# Side-Chain Chemistry at a Nanobody–Cupin Interface

A surface that mixes hydrocarbon, charge and backbone polar groups poses a chemical problem: a binder must bury the first without stranding the others. The target here, a cupin domain-containing protein from an unclassified Devosia, presented such a surface to a nanobody. All structures and binding outcomes below were predicted, and none was measured.

Target sequence: MAPSITHPGFLAGAWRDFPFEPFHPGVEICRLHDEGEGGAVALLRYAKGASVPRHLHQGIETILVLEGGQSDDAGSYGAGALVINPTDTSHAVASAQGCVVLIIWAKPVLMLTS

Starting nanobody: EVQLVESGGGLVQPGGSLRLSCAASGSISSFNAVAWYRQAPGKGRELVAGITRSGFRFYADSVKGRFTISRDNAKNTLYLQMNSLRPEDTAVYYCAFVKAHFGSLINEYYWGQGTLVTVSS

Numbering runs sequentially along each chain and follows no antibody scheme. Every swap was made in the nanobody, and each candidate was compared with the incumbent, the best design up to that point.

## The CDR1 edge and the CDR3 loop

With asparagine 32 changed to tyrosine, the binder's hold was predicted to loosen. This CDR1 asparagine had rested against target Gln58. Tyrosine kept that contact, reached Pro108 and hydrogen-bonded to Glu37, so the contacts did not explain the loss.

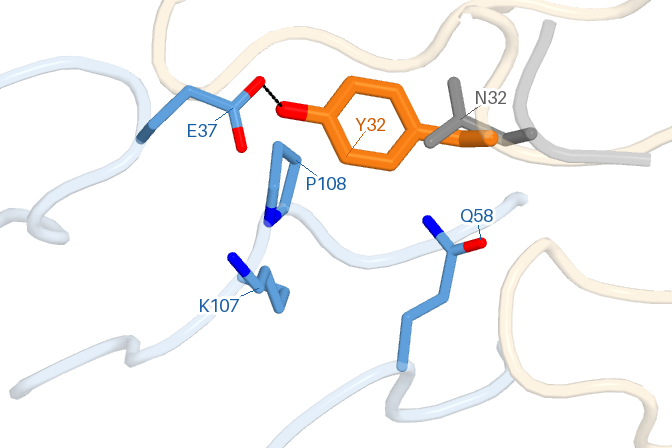
Asparagine 32 to tyrosine near target Glu37, Gln58 and Pro108, with the old side chain gray, the new one orange and target residues blue. These views use one predicted model apiece and draw its polar contacts as dashes; the description keeps to bonds found in a majority of the models.

Swapping asparagine 107 to isoleucine in CDR3 appeared strongly unfavorable to predicted binding. Asparagine had hydrogen-bonded to the backbone of target Met111, and the candidate could not be placed reliably. Isoleucine's side chain cannot form that bond, which plausibly accounted for the loss.

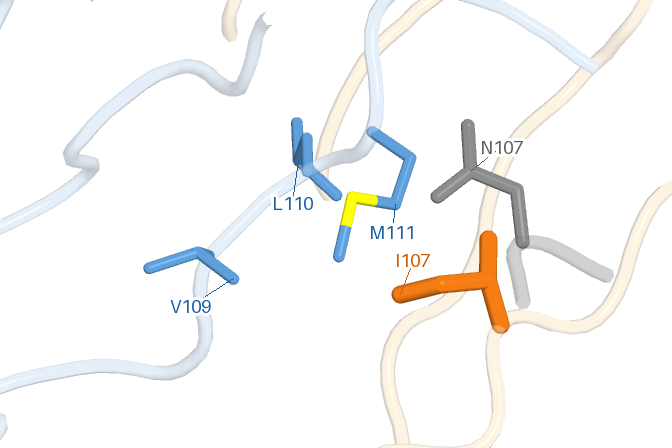
Asparagine 107 to isoleucine beside target Val109, Leu110 and Met111.

The candidate bearing phenylalanine 102 to glutamate and leucine 105 to isoleucine was computed to engage far less tightly, and its orientation was uncertain. Phenylalanine had covered target Gly39, Ala40 and Trp105 through Pro108, while leucine had met Phe23, His24, Val52 and Met111. Burying a carboxylate was probably costly, although the swaps could not be separated.

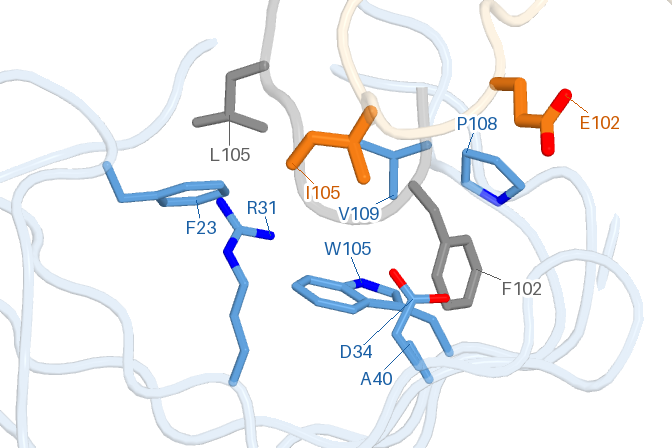
Phenylalanine 102 to glutamate and leucine 105 to isoleucine, overlaid on the earlier pose near target Phe23, Ala40 and Trp105.

Modeling suggested that, upon swapping phenylalanine 102 to leucine and asparagine 107 to glutamine, the binder gained affinity. Leucine kept most of the ring's contacts and added target Gly36. Glutamine preserved the Met111 backbone bond and reached Leu110, which binder Ala100 no longer packed against. Either swap may have improved the fit, and both entered the incumbent.

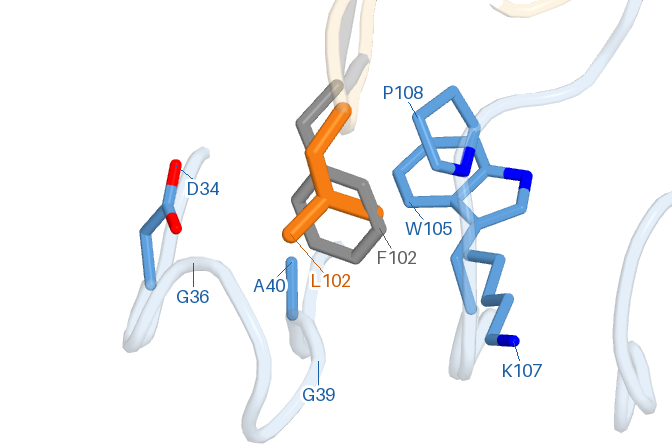
Phenylalanine 102 to leucine among target Gly36, Gly39, Ala40, Trp105 and Pro108.

In silico, glycine 103 to histidine lowered affinity sharply. The backbone hydrogen bond to target Arg31 survived, and the new ring lay against that arginine. The turn may have needed glycine's conformational freedom, or lacked comfortable room for a side chain.

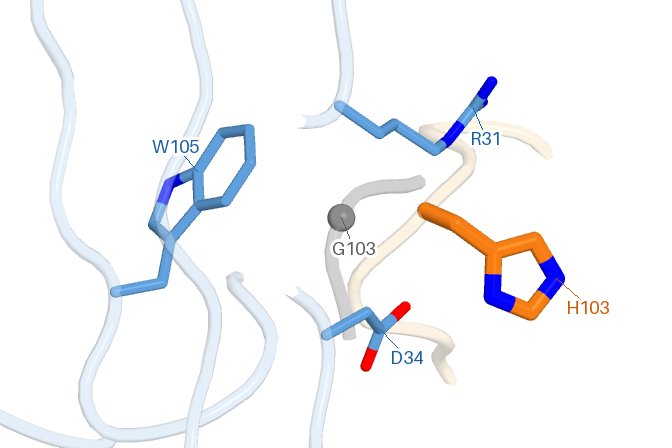
Glycine 103 to histidine beside target Arg31, Asp34 and Trp105.

## The CDR2 and CDR3 contact patches

Relative to the incumbent, phenylalanine 56 to isoleucine with serine 104 to tryptophan was predicted to bind far worse. No dependable complex emerged. The CDR2 phenylalanine had lain on target Leu56 and Asp88, whereas the serine had only grazed Phe23 and Val109. Losing a flat ring or crowding CDR3 could each have been responsible.

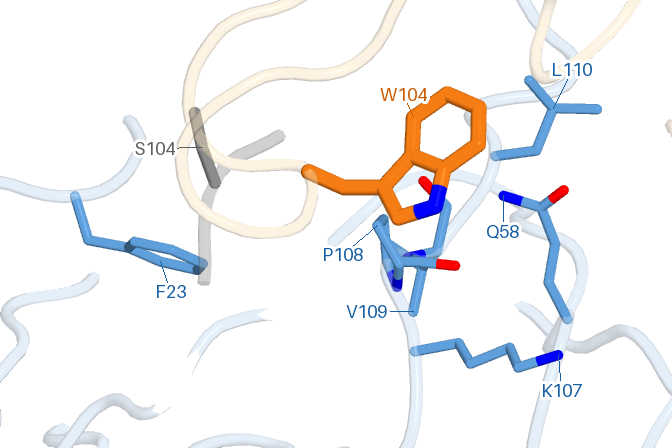
Serine 104 to tryptophan, overlaid on the earlier pose near target Phe23 and Val109.

With alanine 100 changed to glycine and leucine 105 to aspartate, the modeled hold loosened greatly and the binding mode became unclear. Alanine had made little contact, but aspartate put a charge where leucine had met target Phe23, Val52 and Met111. Desolvating that charge was a likely cost, perhaps compounded by a more flexible loop.

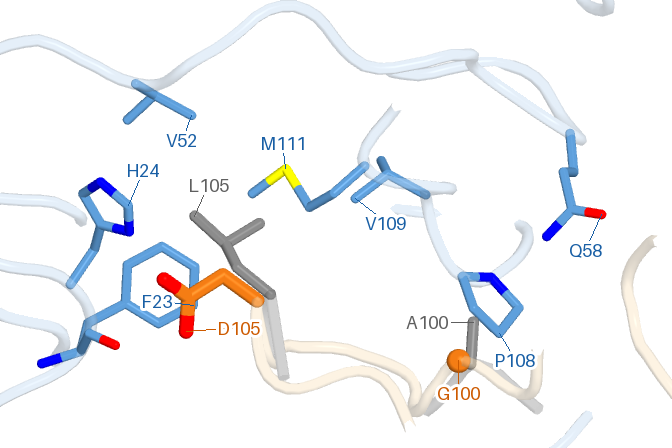
Leucine 105 to aspartate and alanine 100 to glycine near target Phe23, Val52, Pro108 and Met111.

Asparagine 32 to aspartate together with leucine 105 to proline seemed inconsequential for predicted binding, and the incumbent stayed. Aspartate added a hydrogen bond to target Gln58, and binder Phe58 gained contact with target Leu56. Proline kept Phe23 and His24 but lost Val52 and Met111, so gains and losses may have canceled.

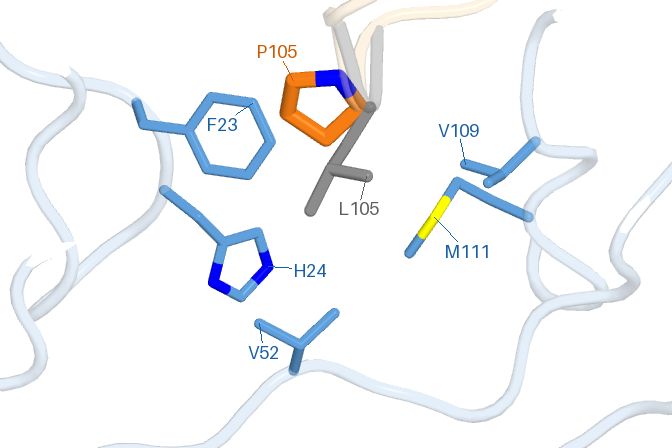
Leucine 105 to proline beside target Phe23, His24, Val52 and Met111.

The candidate bearing serine 54 to glycine and glycine 103 to aspartate was computed to engage less tightly. Position 54 lost its faint contact with target Asp88. The new aspartate kept the backbone bond and formed a salt bridge with Arg31, but sat near the like-charged Asp34, and binder Leu102 left target Trp105. Repulsion or loop strain may have outweighed the ion pair.

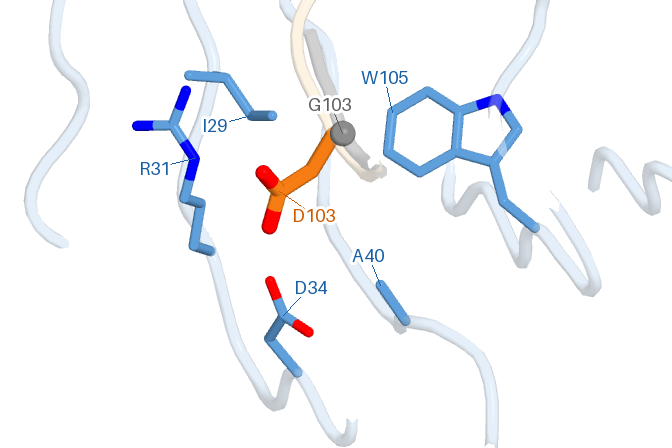
Glycine 103 to aspartate near target Arg31, Asp34 and Trp105.

Modeling suggested that, upon swapping leucine 102 to alanine and leucine 105 to phenylalanine, the binder lost much of its affinity. Alanine retained only target Gly36 and Pro108, while phenylalanine added Val109 to its predecessor's contacts. Binder Arg53 gained a salt bridge to target Glu37, but binder Phe58 and Val98 lost target Leu110. Reduced nonpolar burial was the likeliest explanation.

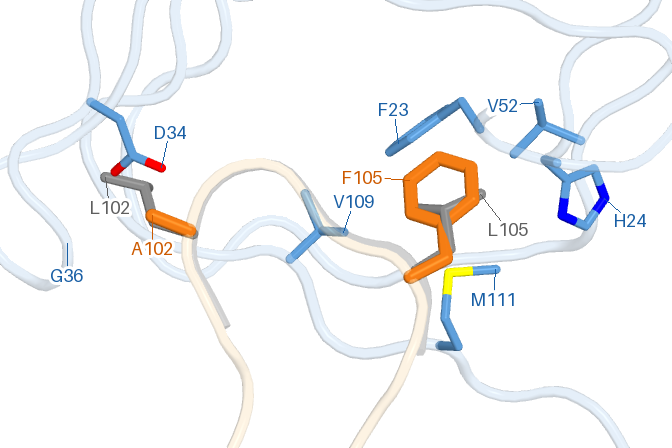
Leucine 102 to alanine and leucine 105 to phenylalanine near target Phe23, Gly36, Val52 and Val109.

In silico, phenylalanine 56 to tyrosine left affinity essentially unaltered, and it was not kept. The ring still lay on target Leu56 and Asp88, and gained a hydrogen bond to the Asp88 backbone. That bond perhaps only repaid the cost of taking the hydroxyl out of water.

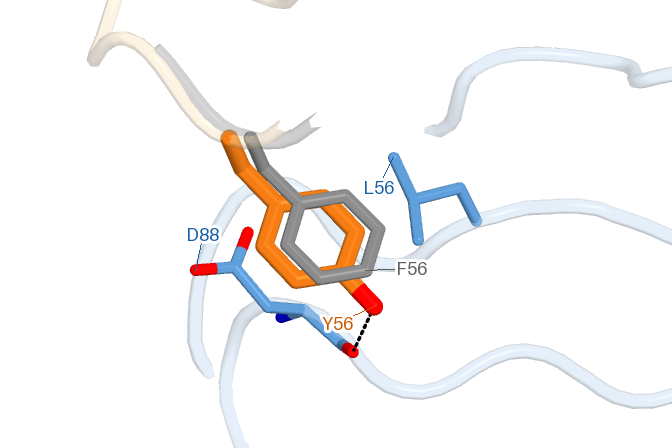
Phenylalanine 56 to tyrosine against target Leu56 and Asp88.

Relative to the incumbent, glycine 103 to glutamine with leucine 105 to asparagine was predicted to bind far worse, without a trustworthy pose. The swaps added bulk where the backbone had bonded to target Arg31 and put an amide where leucine had met Phe23 and Met111. Either could have disrupted the loop's fit.

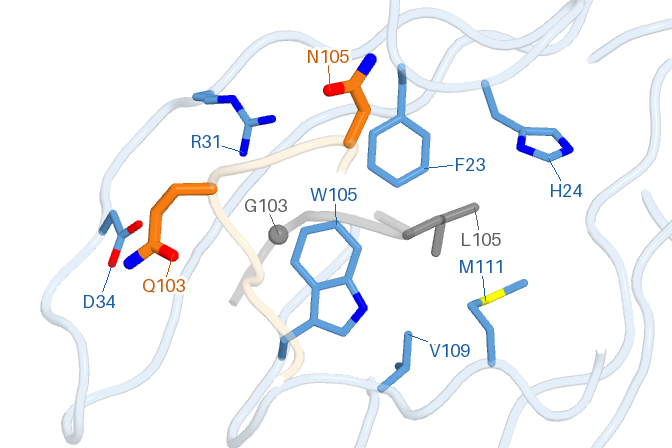
Glycine 103 to glutamine and leucine 105 to asparagine, overlaid on the earlier pose near target Phe23, Arg31 and Met111.

## The surface around target Asp88 and Leu112, and the CDR3 contacts

With phenylalanine 58 changed to tyrosine in CDR2, the hold was predicted to tighten, and the swap joined the incumbent. Phenylalanine had contacted target Leu110 and Leu112, whereas tyrosine packed only against Leu112 in this model. The contacts did not account for the gain.

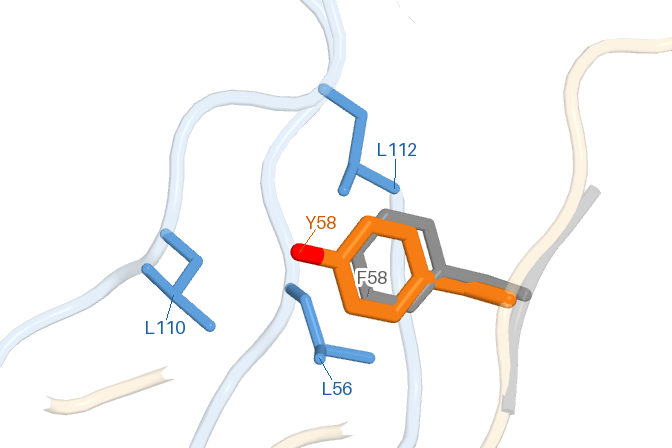
Phenylalanine 58 to tyrosine near target Leu56, Leu110 and Leu112.

Threonine 52 to serine combined with phenylalanine 56 to tyrosine appeared favorable to predicted binding, and both were carried forward. Serine, like threonine, only brushed target Leu56 and Leu110. Tyrosine kept the ring contacts and now hydrogen-bonded to target Ser90. Binder Ser54 bonded to target Asp88, although binder Leu47 lost target Leu112. Because this tyrosine had earlier been neutral, its surroundings probably mattered, with the smaller serine perhaps letting CDR2 settle.

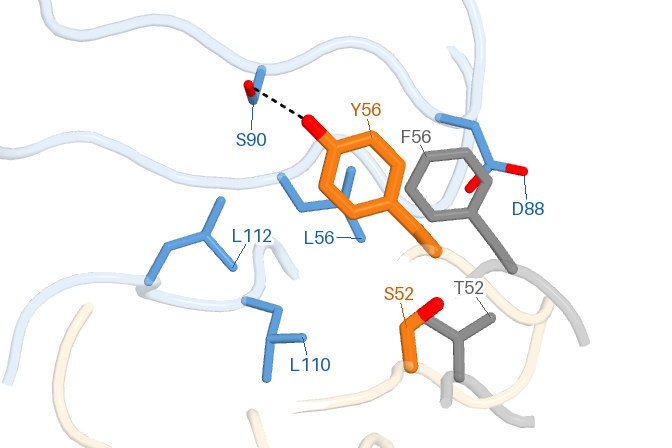
Phenylalanine 56 to tyrosine and threonine 52 to serine near target Leu56, Asp88 and Ser90.

The candidate bearing serine 54 to glutamate and leucine 105 to valine was computed to engage far less tightly, in a shifted pose. Glutamate lost serine's hydrogen bond to target Asp88, whose charge may have repelled it. The shorter valine kept Phe23, His24 and Met111 but no longer reached Val52.

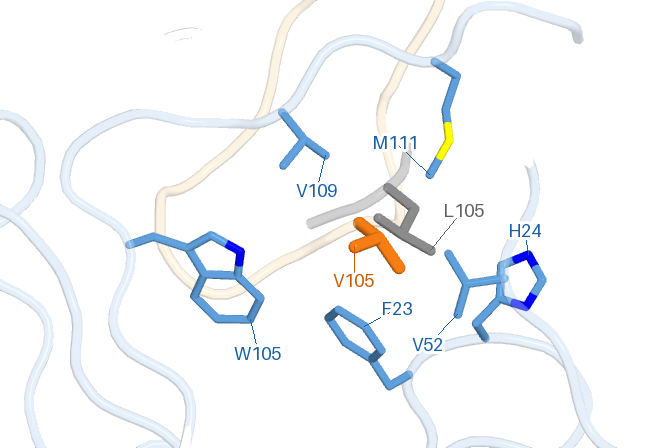
Leucine 105 to valine beside target Phe23, His24, Val52 and Met111.

Modeling suggested that, upon swapping leucine 102 to glutamine and glutamine 107 to leucine, the binder lost affinity heavily and had no well-defined placement. The exchange put an amide at the patch around target Ala40 and Pro108 and removed the one bonded to the Met111 backbone. Both sites were probably mismatched.

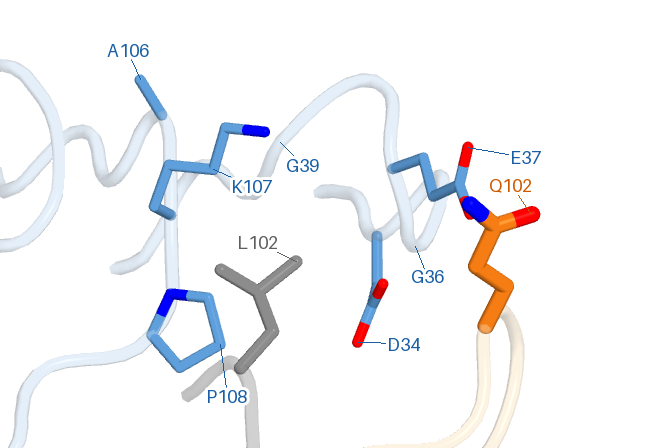
Leucine 102 to glutamine, overlaid on the earlier pose near target Gly36, Gly39 and Pro108.

In silico, tyrosine 56 to arginine with valine 98 to threonine lowered affinity steeply and left the complex unresolved. Valine had only skimmed target Leu110, whereas tyrosine had covered Leu56 and Asp88 and bonded to Ser90. Losing the ring was the likelier cause, despite the prospect of arginine pairing with Asp88.

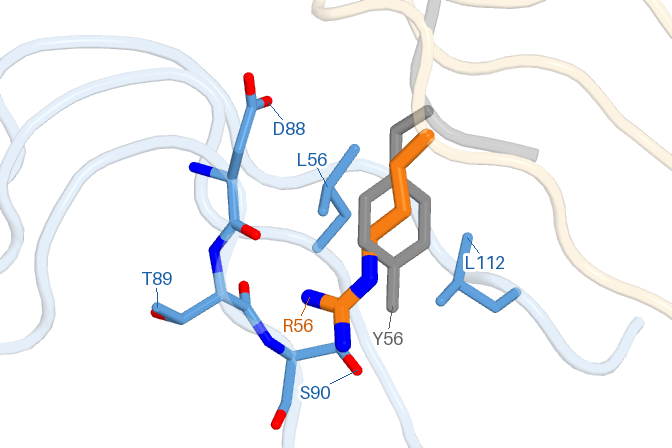
Tyrosine 56 to arginine, overlaid on the earlier pose near target Leu56, Asp88 and Ser90.

## The interface as a whole

The best design carried Ser52, Tyr56, Tyr58, Leu102 and Gln107. It was predicted to bind far better than the starting nanobody, through a confidently modeled interface.

Final nanobody: EVQLVESGGGLVQPGGSLRLSCAASGSISSFNAVAWYRQAPGKGRELVAGISRSGYRYYADSVKGRFTISRDNAKNTLYLQMNSLRPEDTAVYYCAFVKAHLGSLIQEYYWGQGTLVTVSS

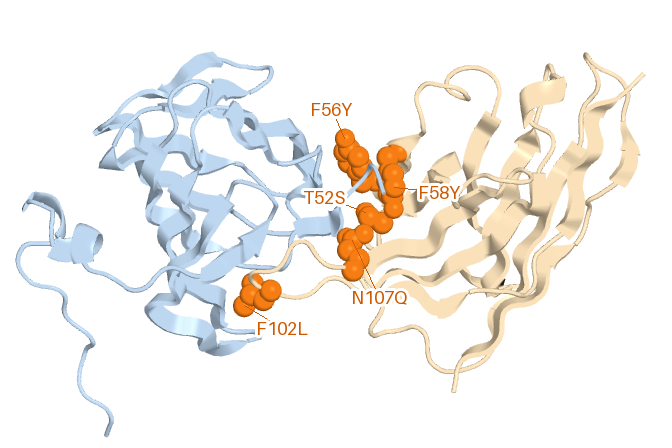
The final complex, with the target pale blue, the binder pale orange and the changed side chains as orange spheres.

In CDR3, the predictions favored a sizable nonpolar side chain at 102, over target Gly39, Ala40 and Pro108, and glycine at 103, with its backbone bonded to Arg31. They favored leucine at 105 against target Phe23, His24, Val52 and Met111, although proline was tolerated in one pairing, and an amide at 107 for the Met111 backbone. In CDR2, they favored serines at 52 and 54, the latter bonding to target Asp88, and tyrosines at 56 and 58, lying on Leu56 and Leu112 respectively.

The predictions argued against tyrosine at 32, side chains at 103 and hydrocarbon at 107. Paired swaps also cautioned, less conclusively, against polar or charged groups at 102 and 105, alanine at 102, glutamate at 54 and loss of the ring at 56. Added contacts, even salt bridges, did not by themselves ensure better predicted binding.